The target is a transposase IS200-like domain-containing protein.

Target sequence: MNNQTMTEIYKNRYSAFNLHVHLVFITKYRKKILNDLHHKYFSEYVAEICKDFDAELKECNGEADHVHMLIQYPPTVQLSKLVNNLKSVTSRRMRNEFLDLRGSYAKPVLWSRSYFAGSCGGASLDIIKNYIQNQQG

Starting minibinder: MEEQIQAMLASAKIKDGPGGKLVKMKSPDGTYISIIMNPESDDEAEFGLRAFALERLKRLERKAQ

Predicted starting complex, target first:
Amino acid sequence: MNNQTMTEIYKNRYSAFNLHVHLVFITKYRKKILNDLHHKYFSEYVAEICKDFDAELKECNGEADHVHMLIQYPPTVQLSKLVNNLKSVTSRRMRNEFLDLRGSYAKPVLWSRSYFAGSCGGASLDIIKNYIQNQQG
Amino acid sequence: MEEQIQAMLASAKIKDGPGGKLVKMKSPDGTYISIIMNPESDDEAEFGLRAFALERLKRLERKAQ
């Protein structure tokens, strides 16, 4: 009897089949408030959060009113939980670090409530849709 | 770069779904970009799609080097 179960086999194989997602967060009301230093700190915070999820930030860039991330993550990660955590934690840490961001809004907010998640190809979209739909439910 | 962004946006096929909007846009290399989004407004939707189009074009330029 083989005690290396299908679960253990999948764990050993999943490192070779990590998923990728492109994420866009837009500032609340599309305010043009993000500068280069904000983007640097944001990318560092995202990289830290990704490590906690066994994920990896591959690219992070943006403009004054949005950020774009390319994240590699294992199939065991619920994408919707990762996205919610990224929004919540980066909003709090950025507002704590930067007085100009904290002062840009009357409420403790940074990001629009919307989600934008994409990939190249239809199969990855179905996985992303399922994860995000479970959170919006 | 702007002309290509507008062409990609013009190619967008948008469908409403139970979890949000599903979008396919045609990339200049003949492949498709697939996006799920739940924007707060039509203006935000267009802005988000533009961001994906720009990022795709930047990636294609890097691969062509």
């Amino acid at each position: 009897m083989n005690n290396q179960t299908m679960t253990e086999i999948y764990k050993n194989r999943y490192s070779a089949f990590n998923l990728h997602v492109h994420l866009v967060f837009i500032t609340k009301y599309r305010k043009k408030i993000l500068n280069d230093l904000h983007h640097k700190y944001f990318s560092e915070y995202v990289a830290e959060i990704c490590k906690d999820f066994d994920a990896e930030l591959k690219e992070c860039n943006g403009e004054a009113d949005h950020v774009h991330m390319l994240i590699q993550y294992p199939p065991t990660v619920q994408l919707s939980k990762l996205v919610n955590n990224l929004k919540s934690v980066t909003s709090r840490r950025m507002r704590n670090e930067f007085l100009d961001l904290r002062g840009s809004y009357a409420k403790p907010v940074l990001w629009s409530r919307s989600y934008f998640a994409g990939s190249c190809g239809g199969a990855s979209l179905d996985i992303i849709k399922n994860y995000i739909q479970n959170q919006q439910g | 770069m702007e002309e290509q962004i507008q062409a990609m946006l013009a190619s967008a096929k948008i469908k409403d779904g139970p979890g949000g909007k599903l979008v396919k846009m045609k990339s200049p290399d003949g492949t498709y970009i697939s996006i799920i989004m739940n924007p707060e407004s039509d203006d935000e939707a267009e802005f988000g799609l533009r961001a994906f189009a720009l990022e795709r074009l930047k990636r294609l330029e890097r691969k062509a080097q």

All structures and changes in binding described here were predicted by a computational model, and none was measured.

## Step 1: L22A

L22A, in the binder's second strand, was predicted to be tolerated. Neither leucine nor alanine made lasting contact with the target, so trimming this side chain probably took nothing from the interface. The starting design remained the current lead.

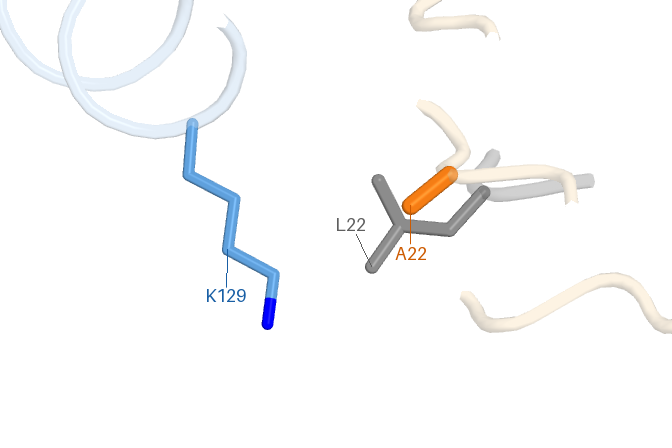
L22A near target K129, with the old side chain in gray, the new one in orange and target residues in blue. The close-ups each come from a single predicted structure, whose polar contacts are dashed; a bond that most other predictions lack is treated as absent in the text.

## Step 2: E40Q

The loop mutation E40Q also came out as tolerated in the prediction. Glutamate had formed a salt bridge with target K28 and hydrogen bonds to S112 and the R113 backbone. Neutral glutamine gave these up and rested against target S114, suggesting that the charge was dispensable. The mutation was not kept.

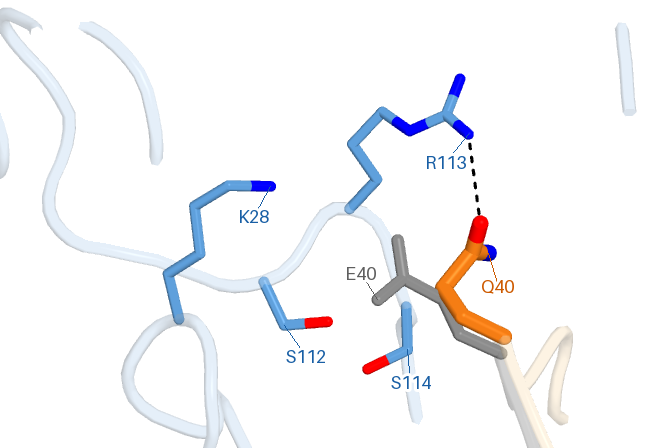
E40Q beside target K28, S112, R113 and S114.

## Step 3: E40W+R59L

E40W+R59L was predicted to be damaging and was discarded. Tryptophan traded the loop's salt bridge for packing on target R113 and a backbone hydrogen bond to S114. In the second helix, binder R59 had touched target H22 and paired with target E59, whereas leucine engaged neither. Since E40Q had shed its charge harmlessly, R59L was a plausible culprit, but the bulky tryptophan could also have contributed.

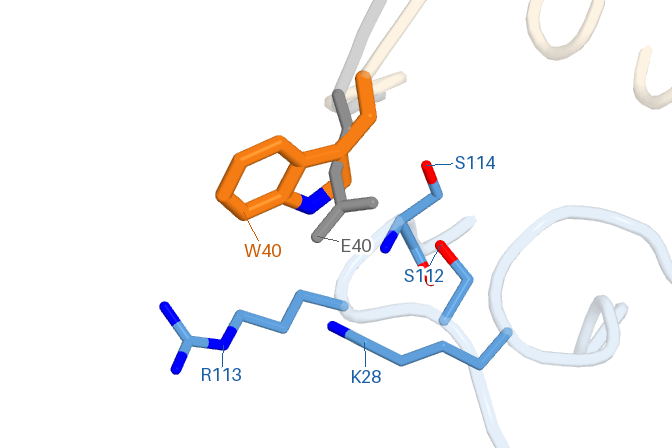
E40W with target K28 and S112 to S114.

## Step 4: R62K

The model found R62K, near the end of the second helix, to be tolerated. Arginine had formed a salt bridge with target E59, which lysine did not maintain despite its matching charge. This peripheral pairing seemed to matter little, and the current lead stayed as it was.

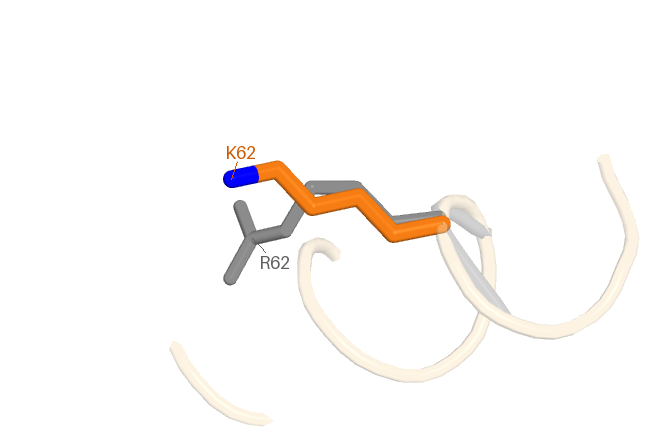
R62K, with the old binder overlaid on the new pose and no target residue near enough to show.

## Step 5: F47H+E55M

Together, the second-helix mutations F47H+E55M were predicted to be neutral. Histidine lost phenylalanine's packing on target I26 but added hydrogen bonds to D65 and H66. Methionine removed a negative charge close to target E59, gave up a hydrogen bond to N61, and lay against H22 and H68. Binder D43 also gained a salt bridge with target R30. Gains and losses may have balanced, and the pair was not adopted.

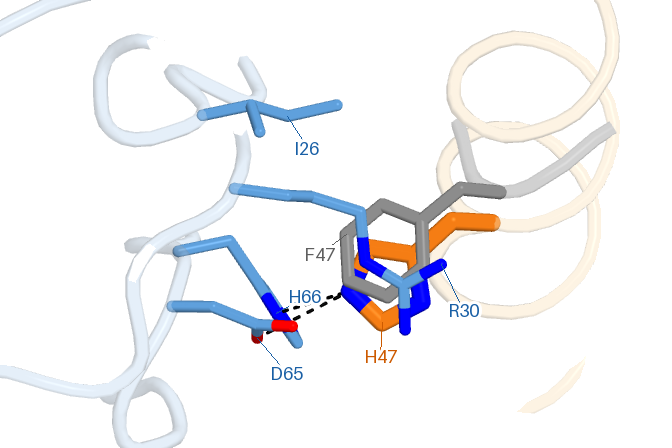
F47H among target I26, R30, D65 and H66.

## Step 6: I33Y

I33Y, in the third strand, was predicted to be advantageous. This strand paired through its backbone with the target's Y115 to S119 strand, but the isoleucine only grazed S119. Tyrosine reached target H22, S119 and C120 and hydrogen-bonded to H22. A longer aromatic side chain with a polar tip probably made better use of that surface, though contacts shifted elsewhere too. This variant became the current lead.

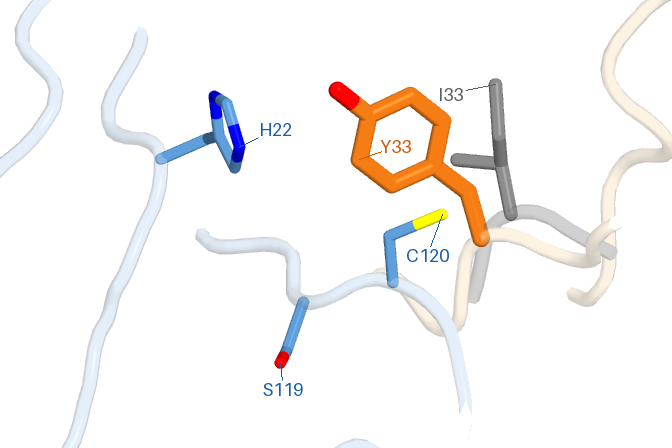
I33Y with target H22, S119 and C120.

## Step 7: E40L

For E40L, the predicted verdict was tolerated. In the current lead, the loop glutamate formed salt bridges with target K28 and R113, while leucine merely brushed S112 and S114. Salt bridges exposed to water often give little net benefit, which could explain why both glutamine and leucine could stand in here. E40 was retained.

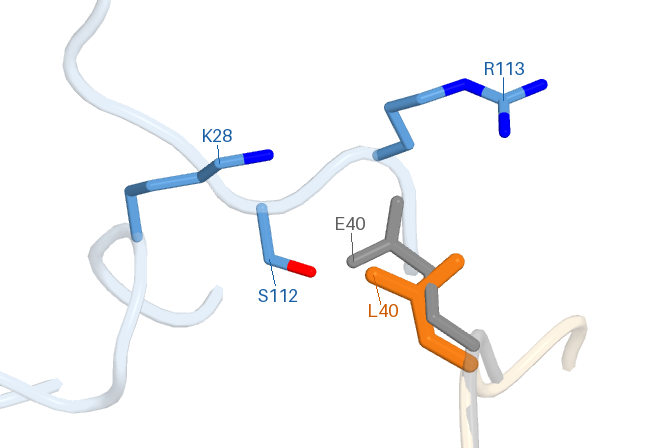
E40L near target K28, S112 and R113.

## Step 8: S34A

S34A proved advantageous in the prediction and entered the current lead. Serine, in the third strand, had paired with the backbone of target S119 and touched S124. Alanine had only faint contact with target A117, G118 and I127, and the binder moved. Binder Y32 replaced Y33 in packing on target S119 and C120, and binder P18 reached target Q135.

The strand pairing had slid by one residue, so that binder Y33 and I35 now bonded to the backbones of target S119 and A117. The benefit probably came from this rearrangement more than from alanine's own contacts.

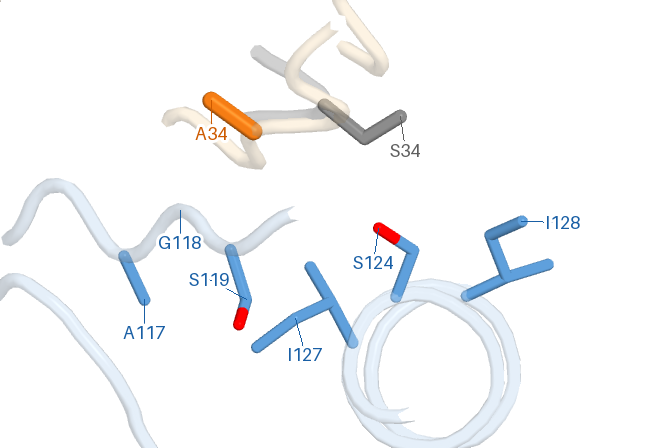
S34A with target A117 to S119, S124, I127 and I128.

## Step 9: I35F

The model rated I35F, in the third strand, as tolerated. Isoleucine had packed on target A117, I127 and Y131. Phenylalanine preserved those contacts and the backbone bond to A117, and extended to target L79, Y115 and N130. This largely hydrophobic site appeared to have room for a ring, but the wider contact brought no clear gain, so I35 stayed.

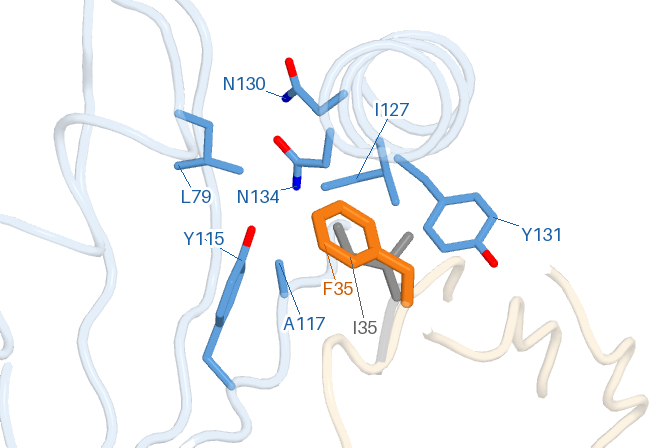
I35F among target L79, Y115, A117, I127, N130, Y131 and N134.

## Step 10: I35A

I35A was predicted to be severely damaging. Alanine only skimmed target A117, G118 and L125, and the backbone bond to A117 disappeared. The binder shifted, with its A34 pairing with target S119 and its Y32 leaving S119 and C120. Taken with I35F, this suggested that position 35 needed a substantial hydrophobic side chain to hold the strand in place. The mutation was rejected.

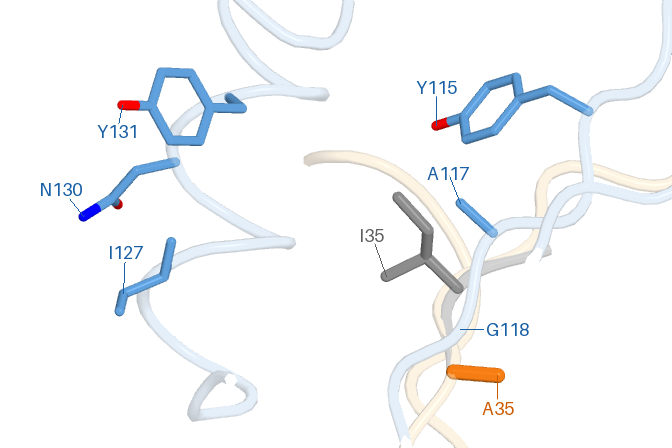
I35A with target Y115, A117, G118, I127, N130 and Y131.

## Step 11: R59Q

R59Q, in the second helix, was damaging according to the prediction and was dropped. Glutamine still touched target E59, but a neutral hydrogen bond replaced the salt bridge. The pose also moved, costing binder Y32 and P18 their target contacts. Both this variant and the one containing R59L fared worse, consistent with a preference for positive charge at this position.

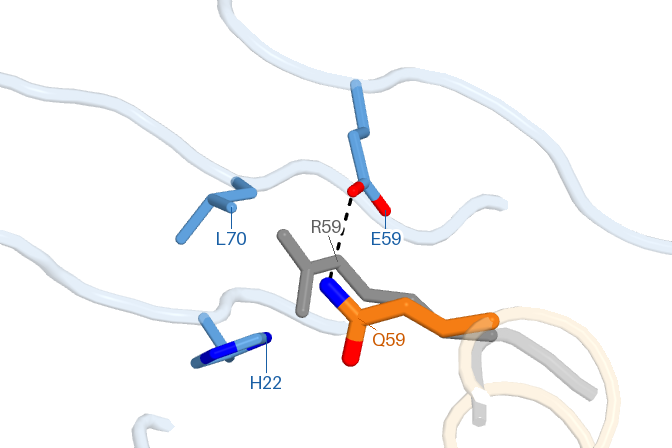
Binder R59Q beside target H22, E59 and L70.

## Step 12: Y32W

The prediction for Y32W was that it would be strongly damaging. The third-strand tyrosine had lain against target S119 and C120, whereas tryptophan found no stable contact. The binder was displaced, and its Y33 and I35 lost their backbone bonds to target S119 and A117. The larger ring system may not have fitted beside the paired strands. The current lead was unchanged.

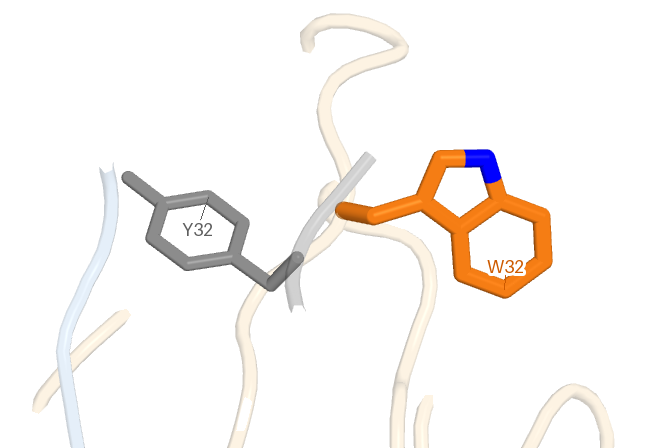
Y32W, with the old binder superposed on the new pose and no target residue within drawing range.

## Step 13: E44D

Shortening a second-helix side chain with E44D was predicted to be damaging. Glutamate had hydrogen-bonded to target S112 and S114. Aspartate kept the bond to S112 and lost the one to S114, while gaining packing on I26 and a salt bridge with R30. The contacts alone did not explain the decline, although glutamate's longer reach and greater helix propensity may have mattered. E44 was kept.

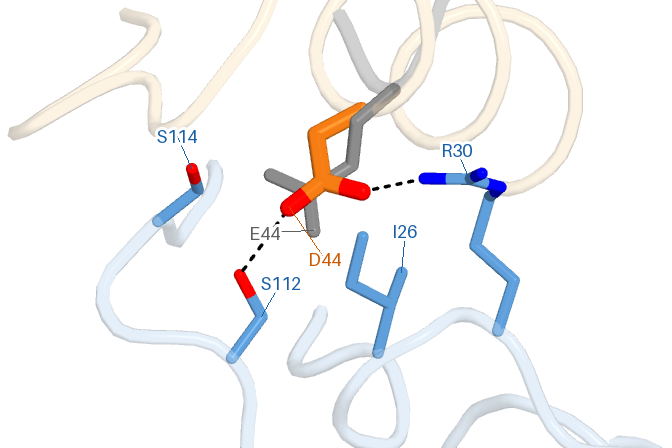
E44D with target I26, R30, S112 and S114.

## Step 14: Y32H+R56L

Y32H+R56L was predicted to be advantageous and became the current lead. In the third strand, histidine touched target S119 to G121 only lightly, while binder T31 and Y33 packed on target C120. In the second helix, leucine settled against target H22, which arginine had hardly reached.

The strand slid back to its earlier pairing, with binder A34 opposite target S119. The leucine's nonpolar contact, the smaller ring at position 32, or both could have helped, since neither mutation was tested alone.

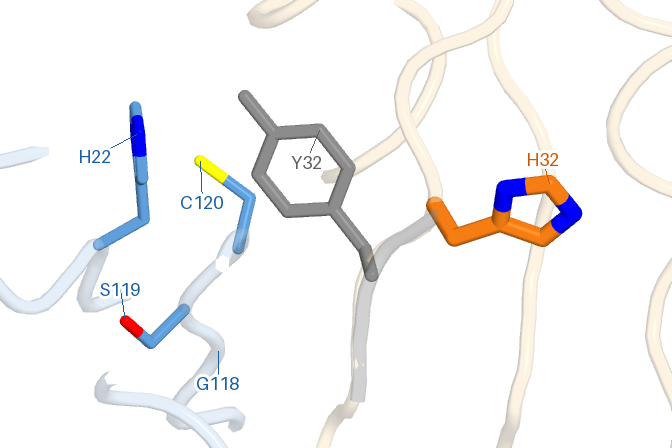
Y32H with target H22 and G118 to C120.

## Step 15: I36N

In the model, the third-strand mutation I36N was tolerated. Asparagine lost isoleucine's packing on target I128 and Y131 but kept the backbone bond to A117. In this arrangement, the main chain at position 36 apparently mattered more than its side chain. The mutation was not carried forward.

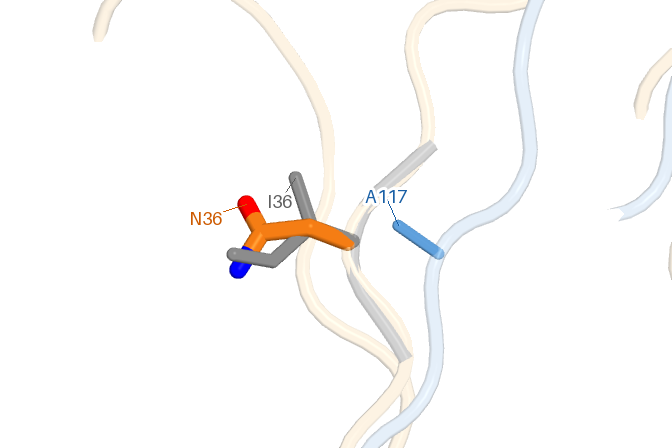
I36N near target A117, with the old binder laid over the new pose.

## Step 16: N38Y+E55L

N38Y+E55L was predicted to be highly damaging and was set aside. In the loop, tyrosine kept asparagine's backbone bond and packing with target Y115 and added a hydrogen bond to N134. In the second helix, leucine removed a like charge near target E63 but lost the hydrogen bond to H66, packing instead on H22 and H68.

Nearby binder residues L54, L56 and K58 lost contact with target E63, H22 and G62, respectively. A loosened helix might explain the loss, but methionine at position 55 had been accepted in an earlier pair, and neither mutation could be blamed alone.

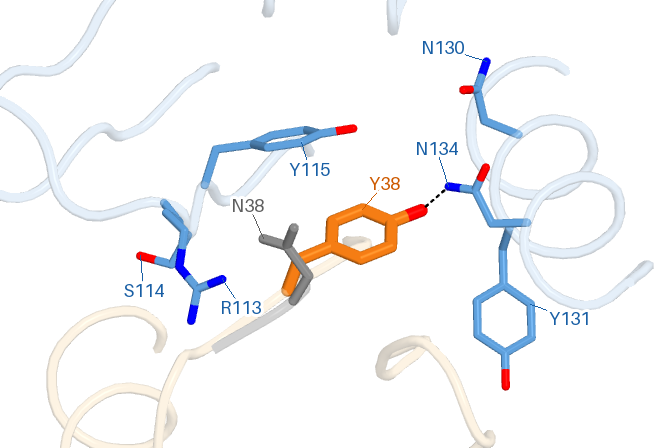
N38Y with target R113 to Y115, N130, Y131 and N134.

## Step 17: G20Y+G48L

The model predicted G20Y+G48L to be advantageous, and both mutations joined the current lead. In the second strand, tyrosine packed on target I132, where glycine had made no lasting contact. In the second helix, G48 had scarcely touched target I26 and F116, whereas leucine packed against V24, I26, S114, Y115 and F116.

The strand pairing moved again, bonding binder T31 and Y33 to the backbones of target G121 and S119. Filling a hydrophobic gap and replacing a glycine within a helix were plausible benefits, but the two mutations' contributions were not separated.

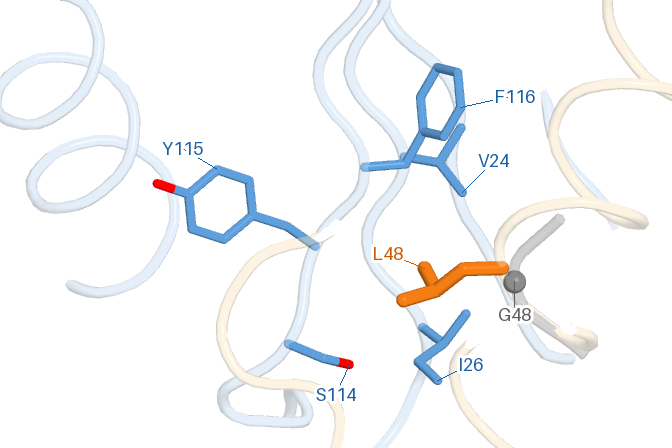
G48L among target V24, I26, S114, Y115 and F116.

## Step 18: A51V+K58L

Combining A51V+K58L in the second helix was predicted to be very damaging. Valine kept alanine's contact with target H66 and added V24, while leucine lost lysine's salt bridge with target E63 and made no replacement contact. Binder E55 also lost its hydrogen bond to target H66. Crowding by the branched valine, the missing charge, or both could have been responsible. The pair was rejected.

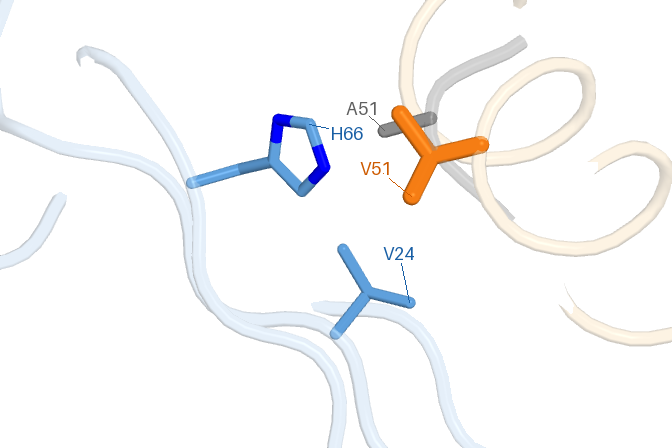
A51V beside target V24 and H66.

## Step 19: G30M

G30M, at the start of the third strand, was predicted to be tolerated. Methionine packed on target C120, which glycine had only brushed, but binder H32 lost its own packing there and binder T31 lost its backbone bond to target G121. The exchange seemed roughly even, and G30 stayed.

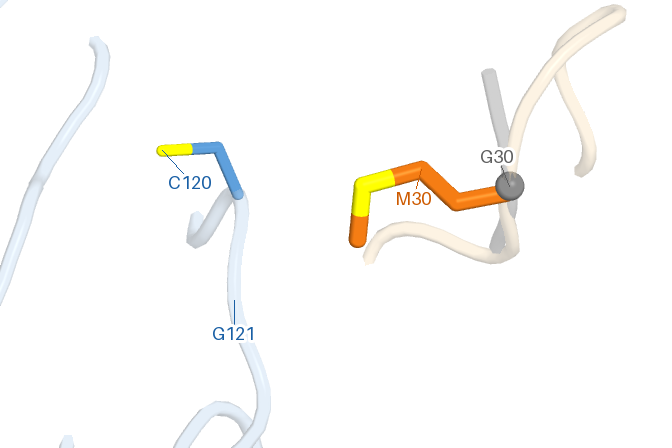
G30M next to target C120 and G121.

## The resulting design

The best design came from step 17 and carried G20Y+Y32H+I33Y+S34A+G48L+R56L. It was predicted to bind far better than the starting design, with a confidently modelled interface.

Final minibinder: MEEQIQAMLASAKIKDGPGYKLVKMKSPDGTHYAIIMNPESDDEAEFLLRAFALELLKRLERKAQ

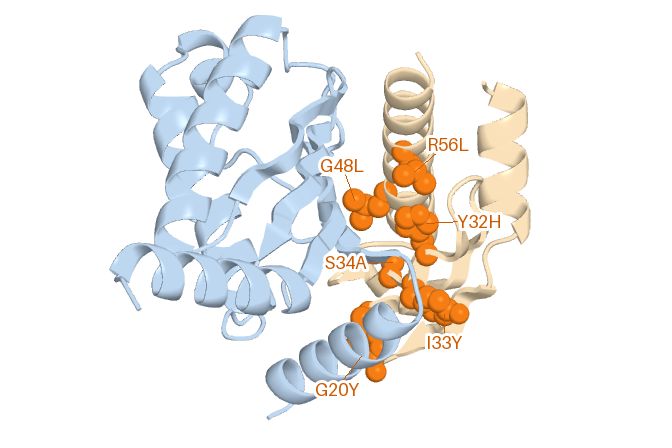
The final complex, with the target in pale blue, the binder in pale orange and side chains that differ from the start as orange spheres.

## What the predictions favor

The predictions favored a binder strand paired with the target's Y115 to G121 stretch, finally through the backbones of binder T31, Y33, I35 and M37. Position 35 needed hydrophobic bulk, with isoleucine or phenylalanine acceptable and alanine not. Tyrosine suited position 33 and alanine position 34, while tryptophan was best avoided at 32. The pairing slid readily, so a side chain's partners had to be rechecked after each mutation. In the final model, binder Y20, I35 and M37 together covered the target helix at Y131, I132 and Q135.

Along the binder's second helix, the favored design placed large hydrophobic residues, F47, L48, L49 and F52, over target H22, V24, I26 and F116. Beside them, glutamate was preferred to aspartate at position 44, facing target S112 and S114. Farther along, the predictions favored a positive residue at 59 opposite target E59 and, less certainly, a small residue at 51 and lysine at 58 opposite target E63. N38Y+E55L was a combination to avoid. Binder positions 22, 40 and 62 accepted the single mutations tried, and extra contacts alone did not reliably improve predicted binding.